# Antibody mutations against a DUF11 domain

The site on this target, a DUF11 domain-containing protein from Streptomycetaceae, posed a mixed chemical problem. Acidic side chains and an arginine lay among hydrophobic residues and exposed stretches of backbone. A binder had to cover the nonpolar surface while compensating the polar groups for the water they lost.

Target sequence: MAEVVEFAYEAPEISEEGDVVTWHWVIVNNGSEPVTKVVLTHRVTPTVVFDRLTGPSEVVGEVVKSRWETLGAGEKSEGTITAALPEDLTGTVQINGRVVWQNATAN

Starting antibody Fv: VH: QVQLVQSGAEVKKPGSSVKVSCKASGGSFSDKWMHWVRQAPGQGLEWIGRILAYNDKTNYNQKFKGRATITADKSTSTAYMELSSLRSEDTAVYYCARAHPYYPRAIAYWGQGTLVTVSS VL: QIQLTQSPSSLSASVGDRVTITCSASSSRRPVYWYQQKPGKAPKAWIYYTDDLASGVPSRFSGSGSGTDYTLTISSLQPEDFATYYCQQFYRNTVTFGGGTKVEIK

Backbone model:
Amino acid sequence: MAEVVEFAYEAPEISEEGDVVTWHWVIVNNGSEPVTKVVLTHRVTPTVVFDRLTGPSEVVGEVVKSRWETLGAGEKSEGTITAALPEDLTGTVQINGRVVWQNATAN
Amino acid sequence: QVQLVQSGAEVKKPGSSVKVSCKASGGSFSDKWMHWVRQAPGQGLEWIGRILAYNDKTNYNQKFKGRATITADKSTSTAYMELSSLRSEDTAVYYCARAHPYYPRAIAYWGQGTLVTVSS
Amino acid sequence: QIQLTQSPSSLSASVGDRVTITCSASSSRRPVYWYQQKPGKAPKAWIYYTDDLASGVPSRFSGSGSGTDYTLTISSLQPEDFATYYCQQFYRNTVTFGGGTKVEIK
Repeated sequence: MAEVVEFAYEAPEISEEGDVVTWHWVIVNNGSEPVTKVVLTHRVTPTVVFDRLTGPSEVVGEVVKSRWETLGAGEKSEGTITAALPEDLTGTVQINGRVVWQNATAN
Repeated sequence: QVQLVQSGAEVKKPGSSVKVSCKASGGSFSDKWMHWVRQAPGQGLEWIGRILAYNDKTNYNQKFKGRATITADKSTSTAYMELSSLRSEDTAVYYCARAHPYYPRAIAYWGQGTLVTVSS
Repeated sequence: QIQLTQSPSSLSASVGDRVTITCSASSSRRPVYWYQQKPGKAPKAWIYYTDDLASGVPSRFSGSGSGTDYTLTISSLQPEDFATYYCQQFYRNTVTFGGGTKVEIK
């Protein structure tokens, strides 16, 4: 399952003033066939204020969701998530992803 | 496209309450913040508060604490703002407005506004 | 609680003039959002994240920020730019609007 659709985050880019963070993510269908209804859910811990998203992404409640109706065989996609760091942050900020998809003919 | 349709204009006496409704269509209701903003005649925009219907989390402008109550009904995709103990200075157009999906700090989609007039 | 101080509160300028509106935040360096409002209408989102123009906004508009000072600039004022412009910031789960700048065409 994980080897068919894979995603990764690059090391976060932190603004020169240390108060804004940007994560860059990439997703790829490594399979030989298309997958459908692909959803990548991005959760940042502790919860942060999201400022800007790029890619096929939107804020859903307290997470970011990136969606594709179809990812073709070998297709890649990417985007960014920009957030302000909490003023009272005492530790690290982490992003974790979870991907789900369907095969077109699976029932 | 997100559309927000608000309830009609109201005339109220001082000391009473008003409850303005805001029905959303187009796009998902519960997973984006709904804001309430008012504008008195000839004045600027004043934020009242917001709700995330997903979990009923709310935040209020401290000026309105104790008087404003913001609620949501997920089954009807409708948000409500109730303001109690009305005074003449509460006369304003009341807007509901929805957060932008890509710029979540922005208030992207606005209802048509509801005029509330408070007069003796 | 932050305050957003807009200046000027109003201005009158000729078609073709360069117009600059400022918004100063009391304690926050967060991005600023701009809204255009015409009389009798709801506000429209105009500039996101300090300098990203909303869809359909003419390229004569621009935004910038340095420190806690932010600007909206109209490079060549047009008659349809008559409106009141509001800046907005989000800080500690609250929204604050500036007092507005009314732009009148001479």

All structures, and all gains, losses and ties in binding, were computed rather than measured. H: and L: mark the antibody's heavy and light chains, each numbered sequentially, and residues without a prefix belong to the target. Each trial made a mutation in the best design so far, called the incumbent.

## Trial 1: L:tyrosine 33 to phenylalanine

The L:Phe33 variant was expected to bind less tightly than the incumbent, here the starting design. In CDR-L1, L:Tyr33 had only grazed Asp51, yet without its hydroxyl the complex could not be modelled reliably. So slight a contact did not readily explain the loss.

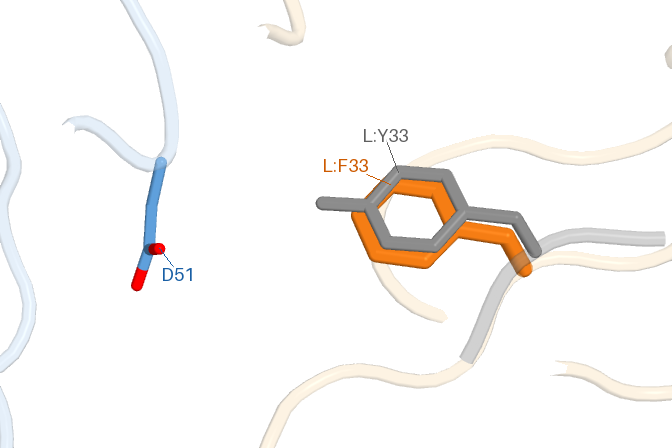
L:tyrosine 33 to phenylalanine near Asp51, with the old side chain gray, the new one orange and the target blue. Only one of the repeated predictions is pictured each time, with dashes for its possible hydrogen bonds; some don't hold up in repeat predictions, and the text doesn't count them.

## Trial 2: H:tyrosine 103 to aspartate

With aspartate at H:103, predicted binding was worse. The CDR-H3 tyrosine had rested against Arg52. Aspartate might in principle pair with that arginine, but no dependable binding geometry emerged, suggesting that a short acid could not replace a broad ring.

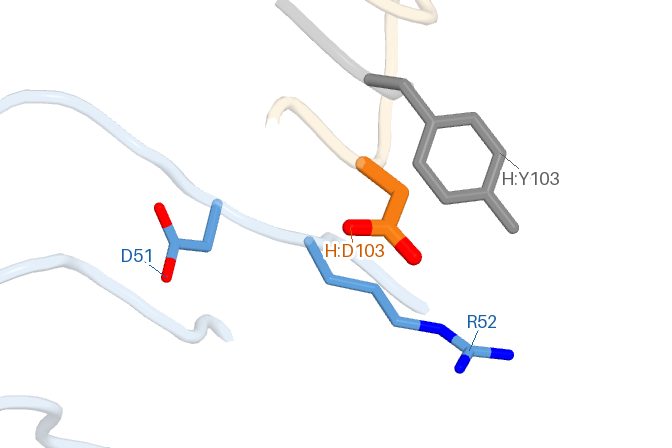
H:tyrosine 103 to aspartate, with Asp51 and Arg52.

## Trial 3: H:tyrosine 103 to glutamate

The H:Glu103 variant probably bound less strongly, according to the prediction. Glutamate offered more reach toward Arg52 than aspartate, but its placement was also uncertain. The missing ring seemed to matter more than the length of the acid.

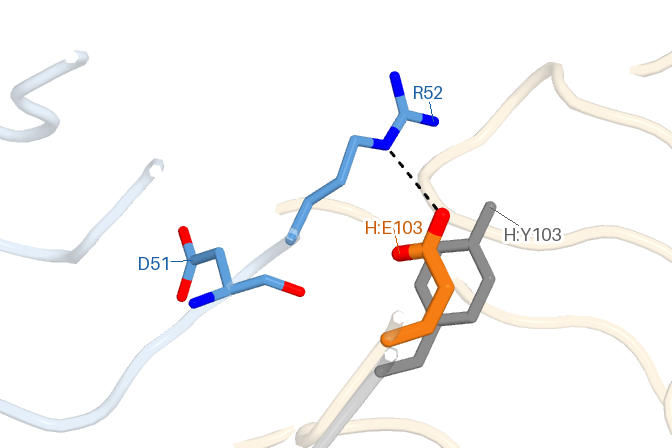
H:tyrosine 103 to glutamate, with Asp51 and Arg52.

## Trial 4: H:aspartate 31 to asparagine

As a variant of the incumbent, H:Asn31 was a weaker predicted binder. In CDR-H1, H:Asp31 had packed against Val60 and formed a backbone-to-backbone hydrogen bond with Gly61. Neither contact obviously required a charge, and the variant gave no trustworthy structure, so the cause remained open.

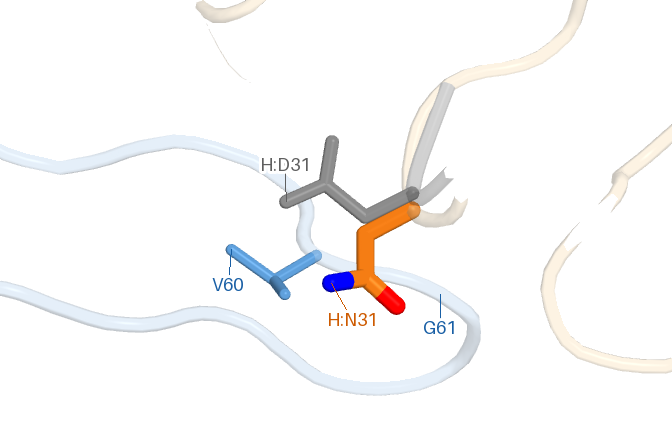
H:aspartate 31 to asparagine, with Val60 and Gly61.

## Trial 5: H:tyrosine 103 to arginine

For arginine at H:103, the predicted outcome was a loss of affinity. The tyrosine's packing against Arg52 gave way to an unsettled complex. Repulsion between arginines was plausible, but since both acids had also lost, removal of the aromatic ring was the simpler shared explanation.

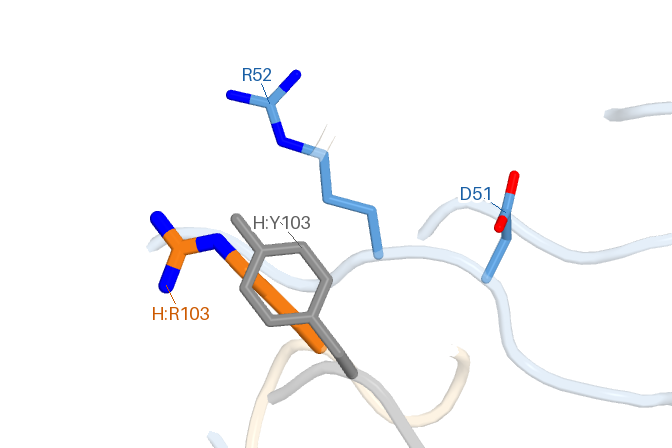
H:tyrosine 103 to arginine, with Asp51 and Arg52.

## Trial 6: H:proline 104 to leucine

The H:Leu104 variant was expected to hold the target less tightly than the incumbent. H:Pro104 had nestled against Phe50 and Val59, whereas leucine could not be placed with confidence. Hydrophobicity alone was apparently insufficient, perhaps because proline also restricted the shape of CDR-H3.

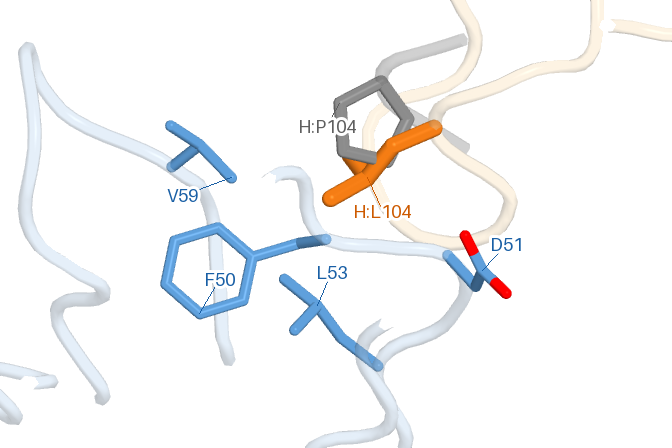
H:proline 104 to leucine, with Phe50, Asp51, Leu53 and Val59.

## Trial 7: H:proline 101 to arginine

With arginine at H:101, computed binding was worse. The backbone of this CDR-H3 proline had hydrogen-bonded to that of Val59, in a target strand. The variant's contacts were uncertain, but a long, flexible residue may have left the loop less well organized to meet the strand.

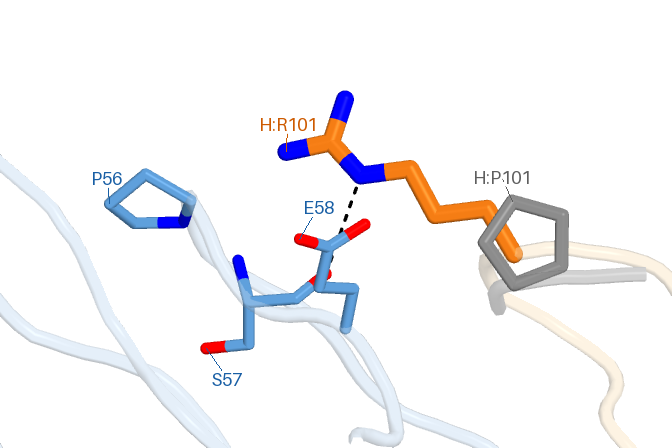
H:proline 101 to arginine, with Pro56, Ser57 and Glu58.

## Trial 8: H:proline 104 to arginine

The H:Arg104 variant was predicted to bind less strongly. It put a bulky, charged residue where proline had met Phe50 and Val59, and no reliable arrangement resulted. Together with leucine, it pointed to a need for proline's compact ring.

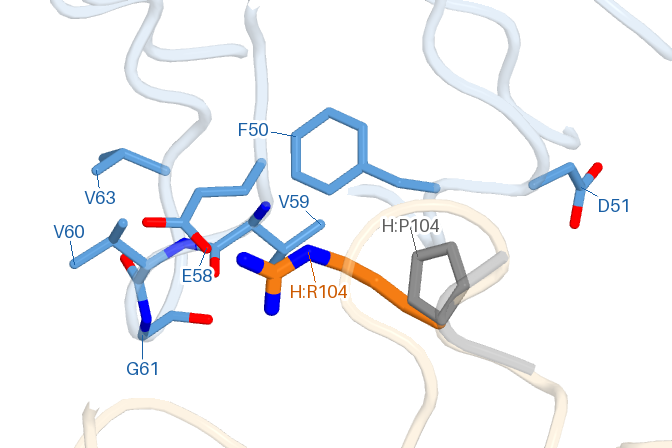
H:proline 104 to arginine, overlaid on the earlier design's pose, with target residues including Phe50, Asp51, Glu58 and Val59.

## Trial 9: L:tyrosine 33 to arginine

Arginine at L:33 made a weaker predicted binder than the incumbent. The tyrosine's glancing contact with Asp51 might have become a salt bridge, but no credible complex supported that. Since phenylalanine had also lost, the ring and hydroxyl may have been needed together.

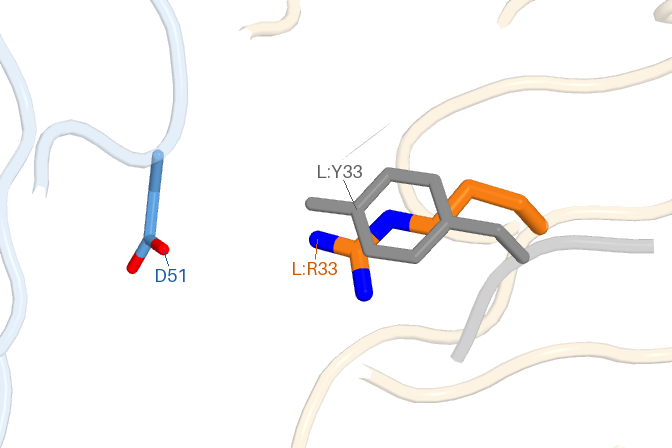
L:tyrosine 33 to arginine, with Asp51.

## Trial 10: H:leucine 52 to histidine

For histidine at H:52, the prediction was reduced affinity. In CDR-H2, leucine had lain against Gly61, whose lack of a side chain permits a close approach. The variant's geometry was unresolved, though a flat, more polar ring may have fitted that surface poorly. The starting design remained the incumbent.

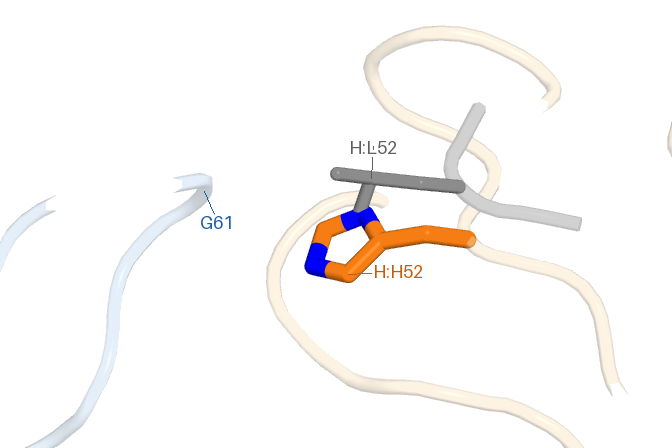
H:leucine 52 to histidine, with Gly61.

## Trial 11: L:tyrosine 91 to aspartate

The L:Asp91 variant was expected to bind more tightly, and it became the incumbent. In CDR-L3, tyrosine had only brushed Glu87. Aspartate made no persistent target contact, and neighbouring L:Phe90 lost its packing against Val49. The contacts therefore did not explain the gain.

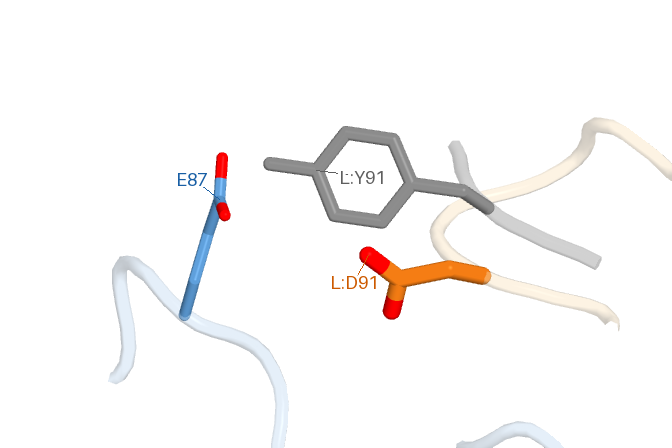
L:tyrosine 91 to aspartate, with Glu87.

## Trial 12: H:tyrosine 102 to arginine

With arginine at H:102, predicted binding was far better, and the mutation was carried forward. In the incumbent, this CDR-H3 tyrosine had packed against Leu53 and shared a backbone hydrogen bond with it. Arginine kept both interactions and also lay against Ser57, while H:Pro101 gained packing against Glu58. Replacing the rigid ring may have let the loop settle more closely against the target.

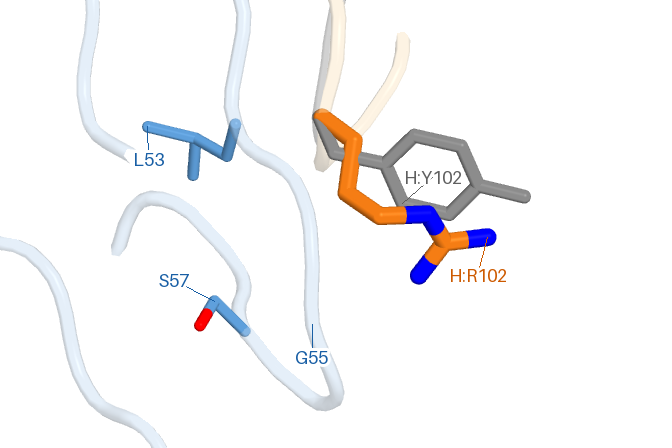
H:tyrosine 102 to arginine, with Leu53, Gly55 and Ser57.

## Trial 13: L:aspartate 52 to threonine

The L:Thr52 variant probably bound about as strongly, as modelled, and the incumbent stayed. In CDR-L2, L:Asp52 had formed a salt bridge with the target's Arg52, which threonine scarcely reached. The bridge seemingly added little, as can happen when the cost of removing water from charges offsets their attraction.

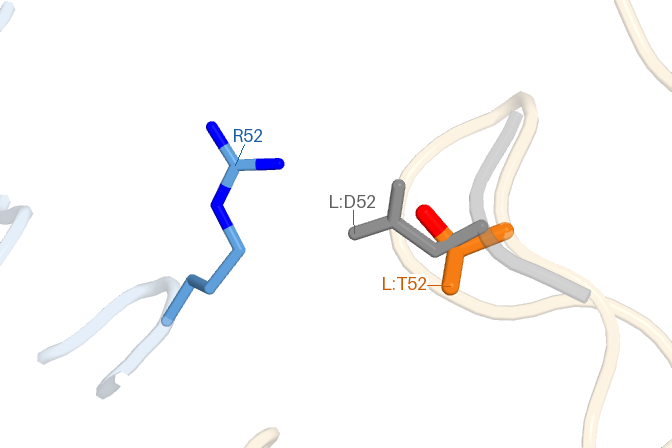
L:aspartate 52 to threonine, with the target's Arg52.

## Trial 14: H:arginine 105 to leucine

As a variant of the incumbent, H:Leu105 was a stronger predicted binder and took its place. The CDR-H3 arginine had packed against Val49 and Asp51 and formed a salt bridge with the latter. Leucine kept the packing without the charge.

Elsewhere, L:Arg30 gained a salt bridge to Asp51, L:Phe90 returned to Val49, and H:Tyr54 packed against Gly61. Leucine may have suited the nonpolar Val49 while freeing Asp51 for another partner.

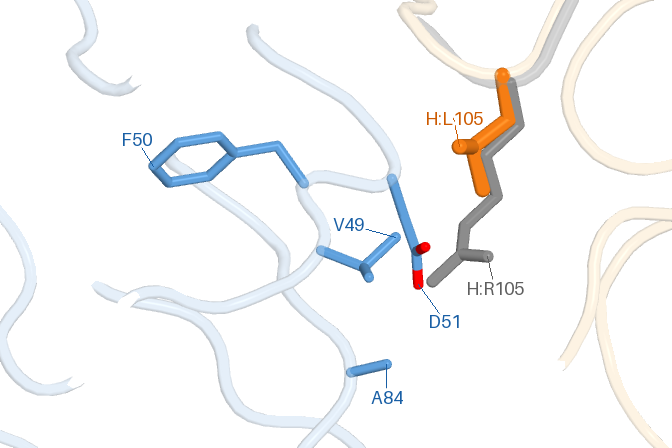
H:arginine 105 to leucine, with Val49, Phe50, Asp51 and Ala84.

## Trial 15: H:proline 101 to valine

For valine at H:101, the computed outcome was a loss of affinity. Valine preserved the backbone hydrogen bond to Val59 but lacked proline's packing against Glu58. Arginine had lost here even before that packing appeared, so proline's backbone constraint probably mattered as well.

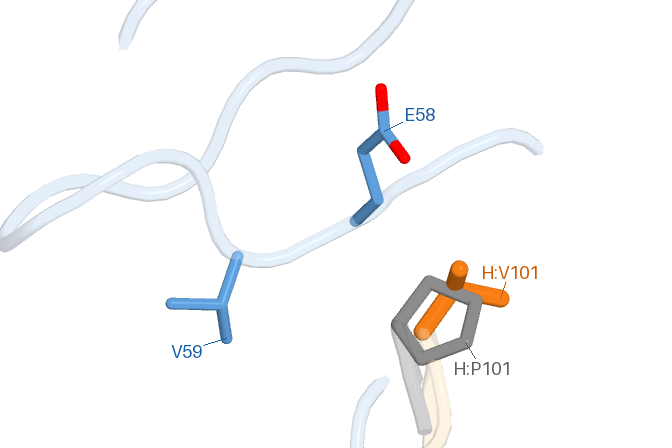
H:proline 101 to valine, with Glu58 and Val59.

## Trial 16: H:arginine 102 to serine

The H:Ser102 variant was expected to bind about as well as the incumbent, which was retained. Serine kept the backbone hydrogen bond and packing with Leu53 but gave up Ser57. Neither that contact nor the positive charge seemed essential, so the earlier gain here may have come mainly from removing tyrosine.

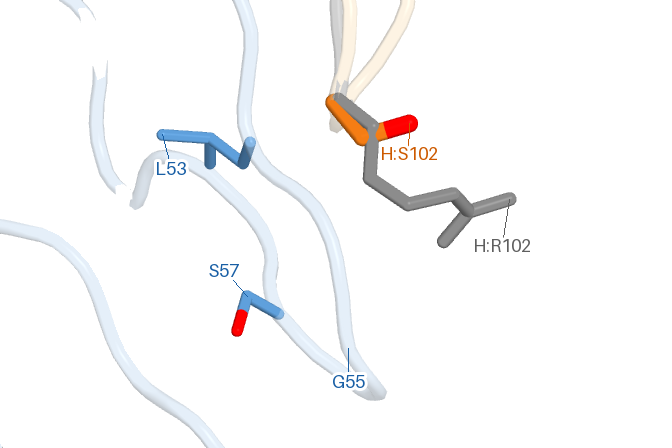
H:arginine 102 to serine, with Leu53, Gly55 and Ser57.

## Trial 17: L:arginine 30 to proline

With proline at L:30, predicted binding was far worse. This CDR-L1 arginine had paired with Glu87 in the starting design and with Asp51 in the incumbent, whereas proline made no lasting target contact. Asp51 may have been left beside H:Leu105 without a countercharge, though proline could also have distorted the loop.

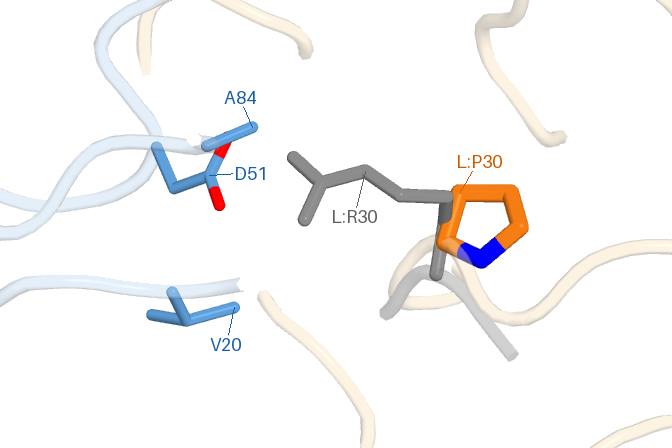
L:arginine 30 to proline, with Val20, Asp51 and Ala84.

## The final design and the target's preferences

The best design came from trial 14 and combined L:tyrosine 91 to aspartate, H:tyrosine 102 to arginine and H:arginine 105 to leucine. Its predicted binding was far better than that of the start, and its interface was modelled with confidence.

Final sequence: VH: QVQLVQSGAEVKKPGSSVKVSCKASGGSFSDKWMHWVRQAPGQGLEWIGRILAYNDKTNYNQKFKGRATITADKSTSTAYMELSSLRSEDTAVYYCARAHPRYPLAIAYWGQGTLVTVSS VL: QIQLTQSPSSLSASVGDRVTITCSASSSRRPVYWYQQKPGKAPKAWIYYTDDLASGVPSRFSGSGSGTDYTLTISSLQPEDFATYYCQQFDRNTVTFGGGTKVEIK

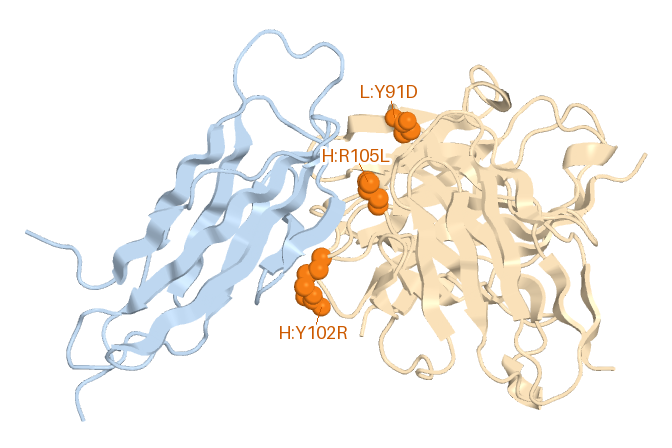
The final complex, with the target pale blue, the binder pale orange and side chains that differ from the start as orange spheres.

The predictions favored an interface centred on CDR-H3, with backbone hydrogen bonds from H:101 to Val59 and from H:102 to Leu53. They preferred proline at H:101 and H:104, tyrosine at H:103 against Arg52, and leucine over arginine at H:105 beside Val49. At H:102, arginine outranked tyrosine, and serine served about as well as arginine.

Around that loop, they favored L:Arg30 paired with Asp51 and H:Leu52 against Gly61, along with H:Asp31, L:Tyr33 and L:Asp91 for less evident reasons. The salt bridge from L:Asp52 appeared dispensable, while those from H:Lys32 to Glu58 and L:Arg29 to Glu17 went untested. They disfavored replacing the CDR-H3 prolines, putting proline at L:30, and exchanging H:Tyr103 or L:Tyr33 for a charged residue, even with an opposite charge nearby on the target.